# What a DUF4440 Domain Asks of a Nanobody

The surface in question is a greasy strip on β-strands, edged by charged loops and the chain's tail. It belongs to a DUF4440 domain-containing protein from Gammaproteobacteria, and the binder that covers it is a nanobody, a single antibody domain with three variable loops, CDR1 to CDR3.

Target sequence: MTQTARDVLLQWIDRVGRADPDAVLELYAEHATLLPTFSPHALASTQAISAYFHQLATRSNLQVELHGGSVREMQVGEYMFVLTGVYSFRFDVDEDNLTFPSRFTFVIDVSSARPILHHHSSQVPRTLS

Starting nanobody: QVQLQESGGGLVQPGGSLRLSCAASGLISSFNVMSWYRQAPGKERELVATTASLYDPDQYADSVKGRFTISRDNAKNTVSLQMNSLKPEDTAVYYCNLKEFVSGDFKSYWGQGTQVTVSS

Co-folded model of the target and the binder:
């Protein structure tokens, strides 16, 4: 297997940015869990994860921009990796393309055709000043 | 319900400066974006500037880039717009906007607007 954890992240970004929720879902393991940026719910079924990405795909001009310098990779098993970092969602709200940064954690099995075991994606909190 | 209060508009000569301020009050989710819009007579409302995050640059209309600076005090939910090198073309009503993510979508709130007039 030559798939890397970073390859999985880049595929996820590409598939979300193409607004192709069925292709996004194919990256998630059967029993994967997702804590998504744009829902308050923890999602633990294929149906729930599918519904989330179908709704996200309805946003006009949807793109995800990775902040590459933020990415940290930790190997936690022979084929098991944790990736953390920041990406930003971009899409239209009303008539303006807006940007929504999110912190992410992926738990990835690079030996699997459905490599995402867990995904946490949450808004970057605002600092108190 | 969210309420927005703009201040700082007025009459200024070309080349002058103004600072607009907007305070948001009410129950506001932590997932929100504050922006400034403007509308000149007979024209559509347009986005002037929107606050970004720690990771993304602030966004500006091309016509104001380099002259206007947006800033936000997150503790007070206050957004400001520093407008330098003002031109007659900047004459408009300036509106504060807050978009918050609630119940799966964005809800938009608008202030009443503050007039900015750039004239000799």
């Amino acid at each position: 297997m030559t798939q890397t954890a970073r390859d999985v992240l880049l595929q996820w970004i590409d598939r979300v940015g193409r607004a192709d929720p069925d292709a996004v879902l194919e990256l998630y393991a059967e029993h994967a869990t997702l804590l998504p940026t744009f829902s308050p719910h923890a999602l633990a079924s294929t149906q729930a994860i599918s519904a989330y990405f179908h709704q996200l795909a309805t946003r006009s001009n949807l793109q995800v921009e990775l902040h590459g310098g933020s990415v940290r990779e930790m190997q936690v098993g022979e084929y098991m990796f944790v990736l953390t970092g920041v990406y930003s969602f971009r899409f239209d709200v009303d008539e303006d393309n807006l940007t929504f940064p999110s912190r992410f954690t992926f738990v990835i099995d690079v030996s699997s055709a459905r490599p995402i075991l867990h995904h946490h994606s949450s808004q970057v909190p605002r600092t108190l000043s | 319900q969210v309420q927005l209060q703009e201040s700082g508009g007025g009459l200024v000569q070309p080349g002058g400066s103004l600072r607009l301020s907007c305070a948001a009050s009410g129950l506001i989710s932590s997932f929100n974006v504050m922006s400034w819009y403007r509308q000149a007579p007979g024209k559509e409302r347009e986005l002037v500037a929107t606050t970004a995050s720690l990771y993304d640059p602030d966004q500006y209309a091309d016509s104001v880039k380099g002259r206007f600076t947006i800033s936000r005090d997150n503790a007070k939910n206050t957004v400001s717009l520093q407008m330098n090198s003002l031109k007659p073309e900047d004459t408009a009503v300036y509106y504060c906007n807050l978009k918050e993510f609630v119940s799966g979508d964005f809800k938009s709130y608008w202030g009443q607007g503050t007039q900015v007039t750039v004239s000799s």

Residues are numbered straight along each chain as shown, not by an antibody scheme. The structures are computed, not measured, and so are the effects on binding, any of which may be mistaken.

In the starting model, the target's Phe91, Val93, Leu98 and Phe100 form the greasy strip. Around it lie the target's Arg59, the acidic run Asp94, Glu95 and Asp96, and a tail that includes Gln123, Val124 and Arg126. The nanobody sets Phe106 and Lys99 of CDR3 over the strip, Tyr55 and Asp56 of CDR2 to one side, and Ser30 and Phe31 of CDR1 near Gln123. Each design below changes the working design, meaning the best one so far. What should each change do?

## 1. Phe106Val

Binder residue 106 lies in CDR3, over the middle of the strip. What happens when its phenylalanine becomes valine?

Result: The modelled interface deteriorates greatly, and the working design stays as it is. Phe106 rests against the target's Arg59, Phe91, Val93 and Phe100. With valine, the model settles on no dependable pose, so the new contacts cannot be read. A likely reason is that valine is smaller and has no aromatic ring to cover this patch.

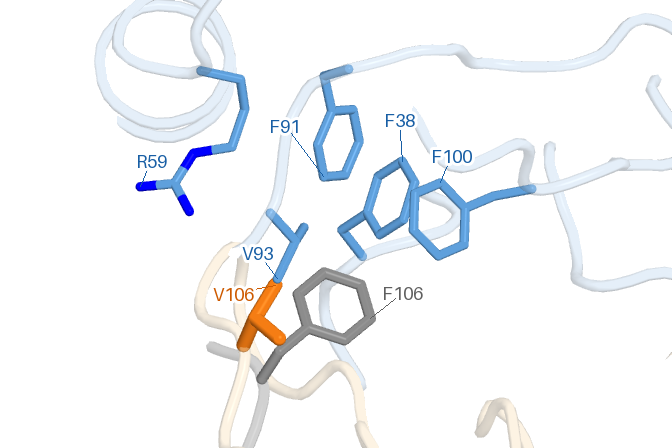
Close-up of Phe106Val, with the old side chain gray, the new one orange and the target's Arg59, Phe91, Val93 and Phe100 among the residues in blue. Dashes in these pictures mark polar contacts in a single prediction; only those that persist from model to model count as bonds in the text.

## 2. Phe31Leu, Asn32Tyr and Ser103Gly

Two neighbors in CDR1 change along with one residue of CDR3. What do the three substitutions do together?

Result: The modelled interface improves, and all three are carried forward. Leu31 keeps contact with the target's Phe38 and Gln123 but gives up Thr37 and Phe100. Asn32 has only a glancing contact with the target's Arg126, whereas Tyr32 lies against it and hydrogen-bonds to it through both side chain and backbone. Residue 103 has no steady contact before or after, and the binder's Val33 now also reaches Leu98. The new polar and aromatic contact at Arg126 may help, but the three changes arrive together and the credit cannot be divided.

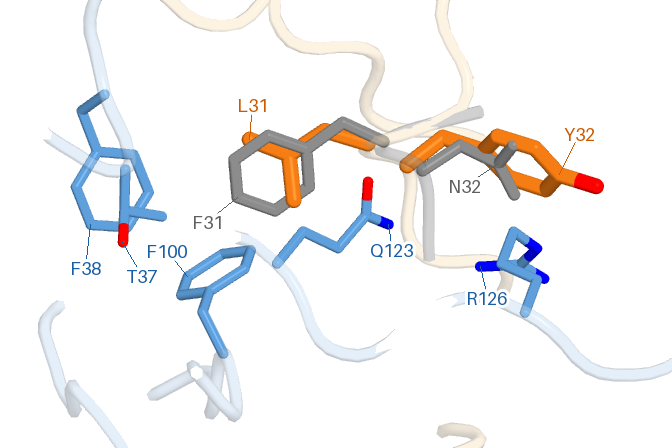
Close-up of Phe31Leu and Asn32Tyr beside the target's Thr37, Phe38, Phe100, Gln123 and Arg126.

## 3. Asp58Glu

Binder residue 58 sits in CDR2. Does it matter if aspartate becomes glutamate, which has the same charge and a slightly longer side chain?

Result: It does in the model: the interface deteriorates, and Asp58 stays. Neither side chain has a steady contact with the target, so the contacts leave this result unexplained.

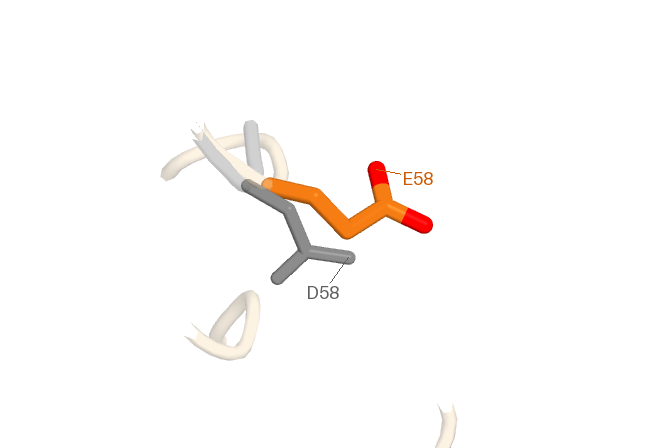
Close-up of Asp58Glu, where no target residue is close enough to be drawn.

## 4. Tyr55Asp

Also in CDR2, binder residue Tyr55 lies against the target's His67, Val86 and Val124. What if it becomes aspartate?

Result: A large deterioration of the modelled interface follows, and the substitution is dropped. No trustworthy pose emerges for the variant, so only the old contacts can be discussed. Aspartate is small and charged, and it probably cannot replace a broad aromatic ring against this partly greasy surface.

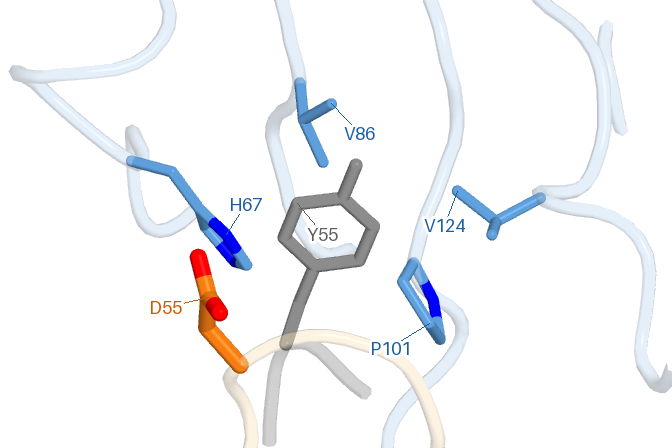
Close-up of Tyr55Asp beside the target's His67, Val86, Pro101 and Val124.

## 5. Leu54Asn

One position earlier in CDR2, leucine gives way to asparagine, similar in size but polar. How does the design fare?

Result: The modelled interface deteriorates, so Leu54 is kept. In this working design neither leucine nor asparagine holds a steady contact with the target. The loss of a greasy side chain may matter, but no contact shows how.

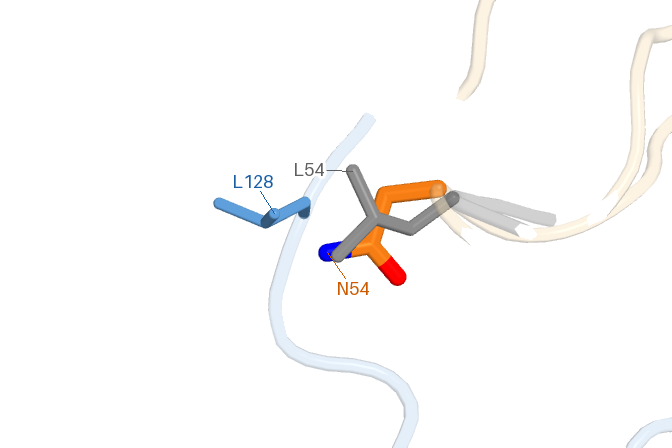
Close-up of Leu54Asn, with the target's Leu128 drawn.

## 6. Ser30His

Binder residue Ser30, in CDR1, hydrogen-bonds to the target's Gln123 through both its backbone and its side chain. What does the bulkier histidine do there?

Result: Again the modelled interface deteriorates, and serine remains. His30 keeps the backbone hydrogen bond but not the one from the side chain. Neighboring Leu31 gains a backbone hydrogen bond to the same glutamine, which evidently does not make up the difference. The small polar serine probably suits this spot better than a larger ring.

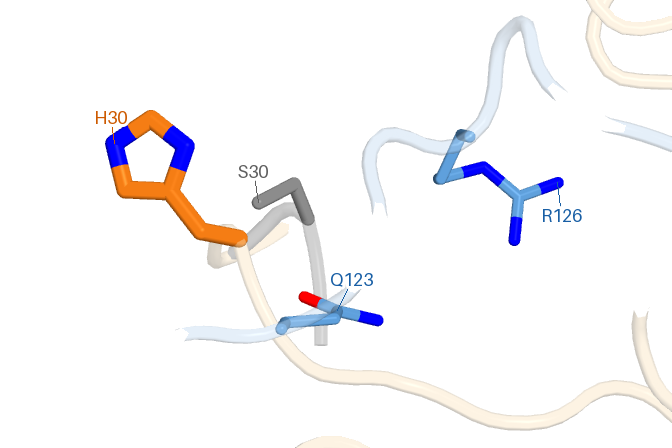
Close-up of Ser30His beside the target's Gln123 and Arg126.

## 7. Tyr55Leu

Tyr55 is tested again, now with leucine, which is greasy but not aromatic. Is greasiness enough?

Result: The modelled interface deteriorates greatly, and Tyr55 stays in the working design. Tyrosine's contacts with the target's His67, Val86 and Val124 have no readable replacement, because the variant's pose is not predicted with confidence. Since leucine keeps the greasy character, the aromatic ring, the hydroxyl or both seem to matter.

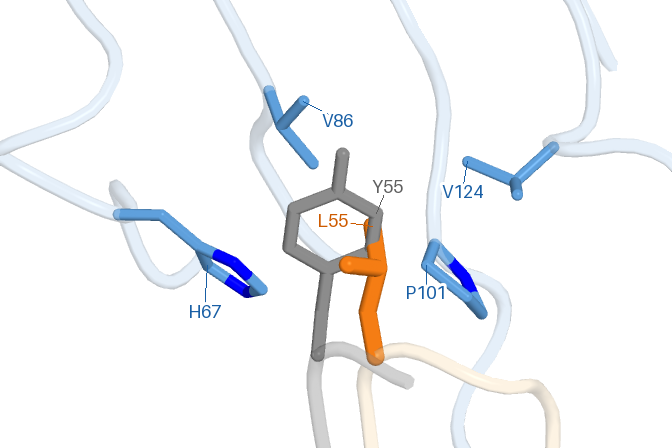
Close-up of Tyr55Leu beside the target's His67, Val86, Pro101 and Val124.

## 8. Tyr32Asn, Tyr55Asp and Asp56Tyr

This design returns residue 32 to asparagine and changes two neighbors in CDR2. Where does the nanobody settle?

Result: It settles in a shifted pose, and the modelled interface deteriorates greatly; none of the three is kept. Asn32 loses every steady contact with the target's Arg126. Asp55 still touches Val124 and shares a backbone-to-backbone hydrogen bond with it, but His67 and Val86 are lost. Asp56 had bonded to the target's His67 and Ser88 and formed a salt bridge with Arg90, despite sitting near the like-charged Glu65; Tyr56 instead touches Thr99 and Pro101. Binder residues Thr51 and Ala52 gain hydrogen bonds to Arg126, while Phe106 leaves Arg59. Losing polar and charged partners probably hurts, though the share of each substitution is unknown.

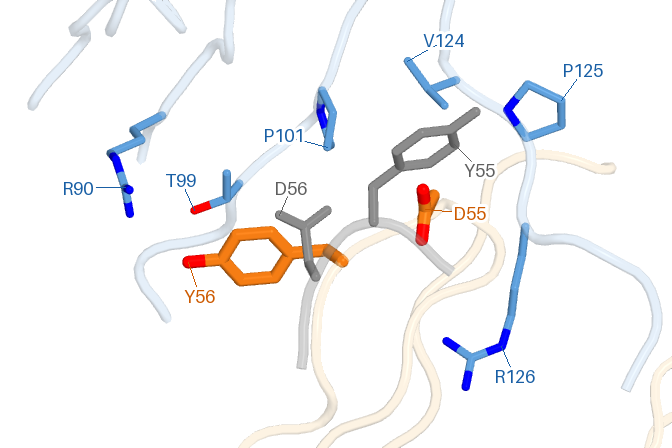
Close-up of Asp56Tyr and Tyr55Asp, the old binder laid onto the new pose, with the target's Arg90, Thr99, Pro101, Val124, Pro125 and Arg126.

## 9. Thr50Tyr, Asp56Leu and Phe101Tyr

Two CDR2 residues and one in CDR3 change at once. Can the interface absorb all three?

Result: Not in the model, where it deteriorates greatly, and the working design is unchanged. Before the change, Thr50 only grazes the target's Leu98, Phe101 rests against Phe38, and Asp56 has its bonds to His67 and Ser88 and its salt bridge with Arg90. The variant yields no reliable pose. Leucine cannot form that salt bridge, which may contribute, but the three effects cannot be separated.

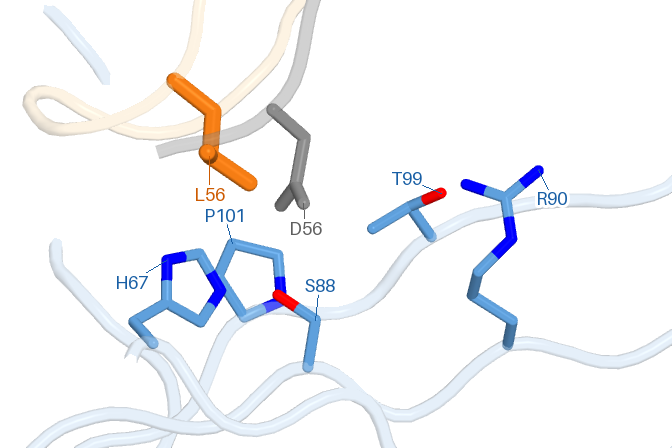
Close-up of Asp56Leu beside the target's His67, Ser88, Arg90, Thr99 and Pro101.

## 10. Thr51Ser

Binder residue 51, in CDR2, has no steady contact with the target. What could the slightly smaller serine change?

Result: A great deal: the modelled interface improves greatly, and Ser51 joins the working design. It makes no steady contact itself. Elsewhere, the binder's Ser35 gains a hydrogen bond to the target's Asp96, and Leu47 gains one from its backbone to Glu95. Tyr37 gives up its hydrogen bond to Asp96 and lies against Glu95. The smaller side chain may let the nanobody sit a little differently, though that is only an inference.

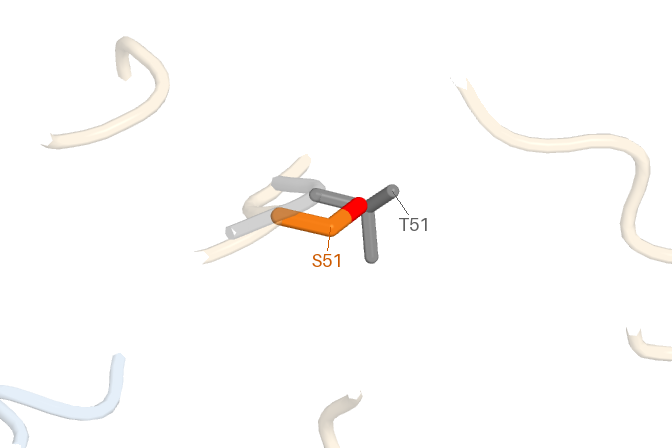
Close-up of Thr51Ser, where no target residue is close enough to be drawn.

## 11. Leu54Asn

The substitution at residue 54 is repeated, now with Ser51 in place. Does the new setting change the answer?

Result: The direction is the same, but this time the modelled interface deteriorates greatly, and Leu54 stays. In this working design, leucine does touch the target, lying against Ser129. The asparagine variant has no pose firm enough to interpret. A polar side chain probably makes a poorer greasy contact here.

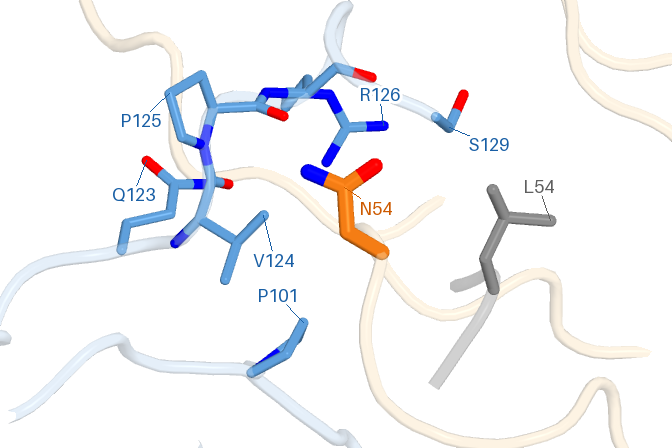
Close-up of Leu54Asn, the variant laid onto the earlier design's pose, with the target's Pro101, Gln123, Val124, Pro125, Arg126 and Ser129.

## 12. Lys99Tyr, Phe101Ile and Phe106Leu

Three CDR3 residues change together, two of them from aromatic to aliphatic. What becomes of the loop's hold on the strip?

Result: The modelled interface deteriorates greatly, and all three substitutions are set aside. Lys99 had a salt bridge with the target's Asp96 and contacts with Val93, Asp94 and Leu98. Phe101 lay against Phe38, and Phe106 covered Arg59, Phe91, Val93, Leu98 and Phe100. No dependable pose replaces them. The lost positive charge and aromatic rings are plausible causes, but they cannot be weighed separately.

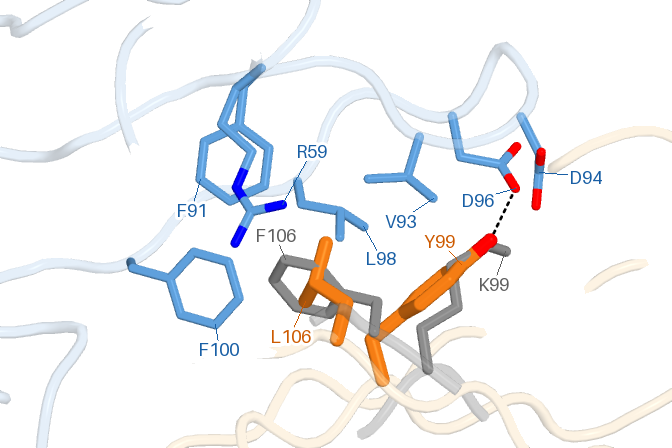
Close-up of Phe106Leu and Lys99Tyr beside the target's Arg59, Phe91, Val93, Asp94, Asp96, Leu98 and Phe100.

## 13. Ser53Thr

Binder residue Ser53, in CDR2, touches the target's Pro101. What does threonine's extra methyl group do?

Result: The modelled interface deteriorates greatly, so serine is retained. Thr53 still touches Pro101. The losses appear elsewhere: the binder's Tyr37 and Leu47 both let go of the target's Glu95. The added bulk may disturb how the nanobody sits, but the local contact does not show it.

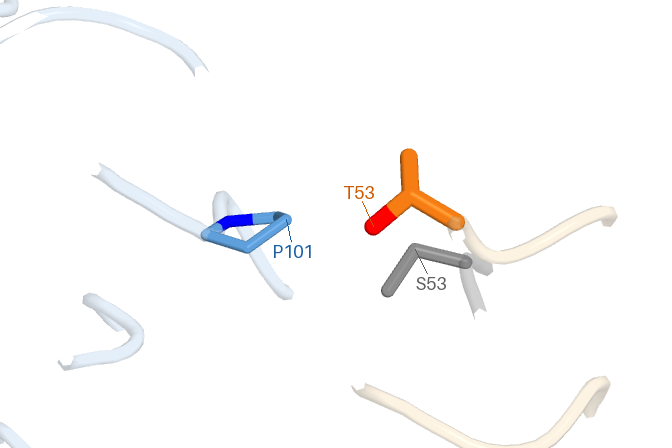
Close-up of Ser53Thr beside the target's Pro101.

## 14. Tyr32Leu

Tyr32, in CDR1, meets the target's Arg126 with its ring, a side-chain hydrogen bond and a backbone hydrogen bond. Can leucine stand in?

Result: The model says no: its interface deteriorates greatly, and Tyr32 remains. The pose with leucine is too uncertain to read. Leucine has no polar group with which to make the side-chain hydrogen bond, a likely part of the loss.

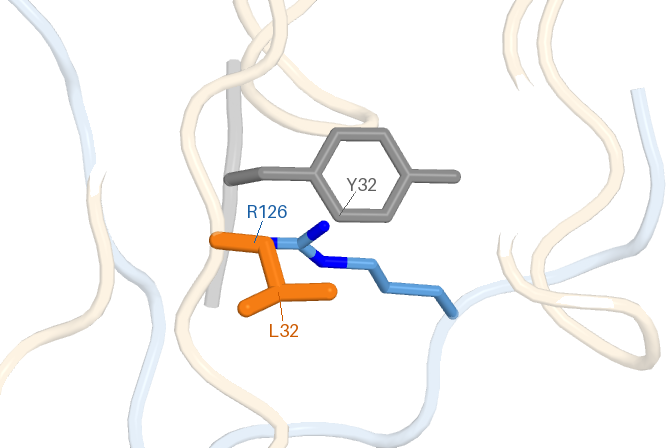
Close-up of Tyr32Leu beside the target's Arg126.

## 15. Lys107Arg

Binder residue 107, in CDR3, has no steady contact with the target. Does exchanging one positive side chain for another make a difference?

Result: The modelled interface improves, and Arg107 is carried forward. It has no steady contact either. The binder's Ser53 now also touches the target's Ser129, while Leu47 loses its backbone hydrogen bond to Glu95. These small shifts do not clearly explain the gain.

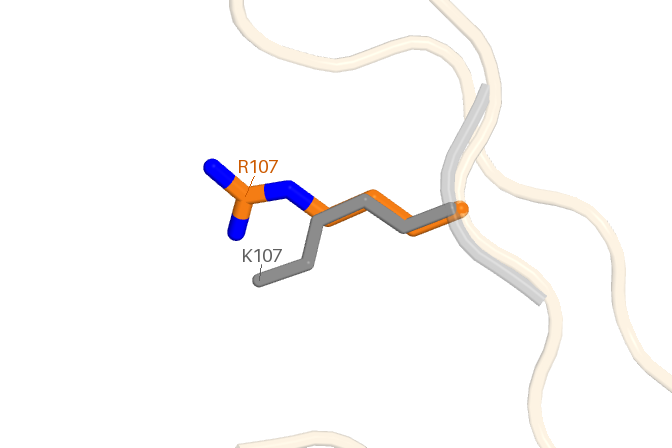
Close-up of Lys107Arg, where no target residue is close enough to be drawn.

## 16. Thr50Tyr

In the current working design, Thr50 of CDR2 touches the target's Asp96 and hydrogen-bonds to it. What does tyrosine do here on its own?

Result: The modelled interface deteriorates greatly, and Thr50 is kept. Tyr50 does find partners, with a hydrogen bond to the backbone of the target's Asn97 and a contact with Leu98. In exchange, the bonds from Thr50 and Ser35 to Asp96 disappear, Leu47 leaves Asp96, and Leu31 leaves Phe100. The much larger side chain probably crowds out this compact arrangement.

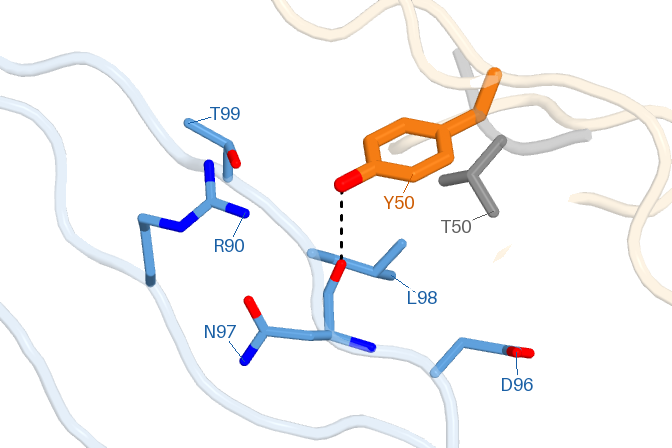
Close-up of Thr50Tyr beside the target's Arg90, Asp96, Asn97, Leu98 and Thr99.

## 17. Tyr32Phe

Phenylalanine keeps tyrosine's ring and lacks only the hydroxyl. How much does that one group matter at residue 32?

Result: Very much, by this prediction: the modelled interface deteriorates greatly, and tyrosine stays. Phe32 still lies against the target's Arg126 and keeps the backbone hydrogen bond. Only the side-chain hydrogen bond is gone, so the hydroxyl appears to be important.

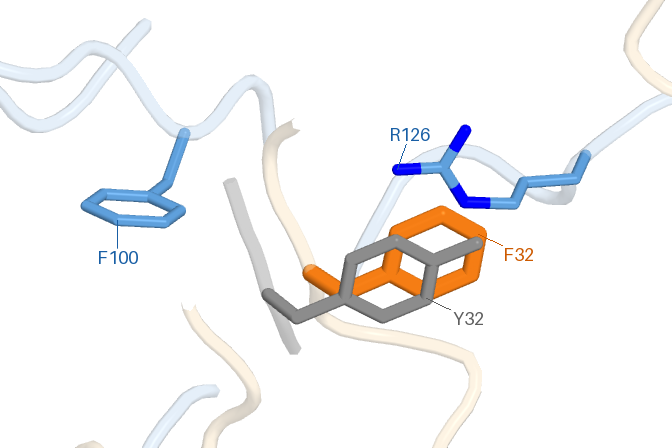
Close-up of Tyr32Phe beside the target's Phe100 and Arg126.

## 18. Tyr32Pro

Proline is compact and rigid, with neither an aromatic ring nor a hydroxyl. What does it do at residue 32?

Result: The modelled interface deteriorates greatly, and the working design keeps Tyr32. No pose can be trusted for the variant, so its contacts with Arg126 remain unknown. The missing hydroxyl is again a likely part of the loss.

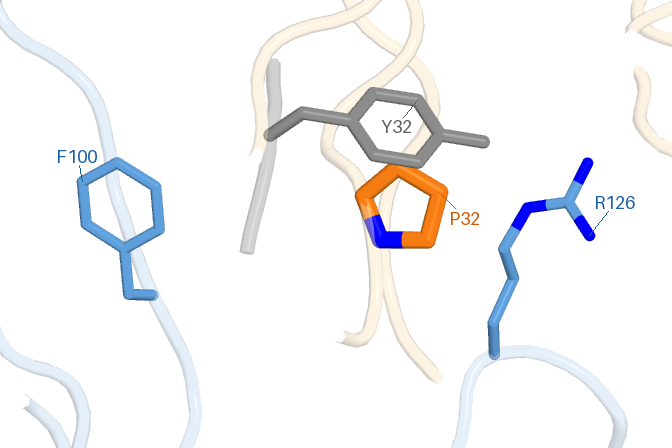
Close-up of Tyr32Pro beside the target's Phe100 and Arg126.

## The best design

The best design carries Phe31Leu, Asn32Tyr, Thr51Ser, Ser103Gly and Lys107Arg. Its modelled interface is greatly improved over the starting one, and its pose is predicted with confidence.

Final nanobody: QVQLQESGGGLVQPGGSLRLSCAASGLISSLYVMSWYRQAPGKERELVATSASLYDPDQYADSVKGRFTISRDNAKNTVSLQMNSLKPEDTAVYYCNLKEFVGGDFRSYWGQGTQVTVSS

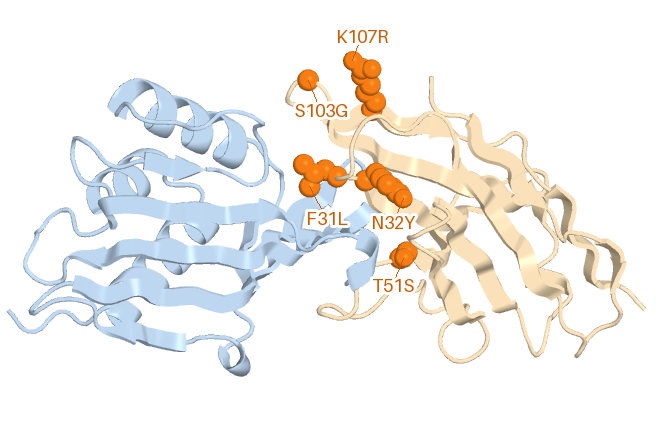
The whole final complex, with the target pale blue, the binder pale orange and the side chains that differ from the start shown as orange spheres.

## What this target wants from a binder

The predictions favor an aromatic side chain over the target's greasy strip. Phenylalanine at binder position 106 fills that role; valine fares far worse alone, and leucine does so in company. Tyrosine is favored at position 55, where both leucine and aspartate fail in the model.

At the target's Arg126, the predictions favor tyrosine at position 32, with its hydroxyl as well as its ring. Phenylalanine, leucine and proline each fare far worse there. Near the target's acidic run, they favor a small polar threonine at position 50 over a bulky tyrosine. Lys99 and Asp56 make sensible charged or polar contacts, with Asp96 and Ser88 respectively, but both were changed only alongside other residues, so their separate worth is unproven. The same doubt covers Phe101 against Phe38. The salt bridge between the binder's Asp105 and the target's Arg59 was never tested.

Around these anchors, the predictions favor restraint: serine at 30 and 53, and leucine rather than asparagine at 54. Residues without direct contact also count. Serine at 51 and arginine at 107 are favored, as is aspartate over glutamate at 58, though the contacts give little explanation. What to avoid, then, is trimming the aromatic anchors, removing Tyr32's hydroxyl, or adding bulk in CDR2 where small side chains already fit.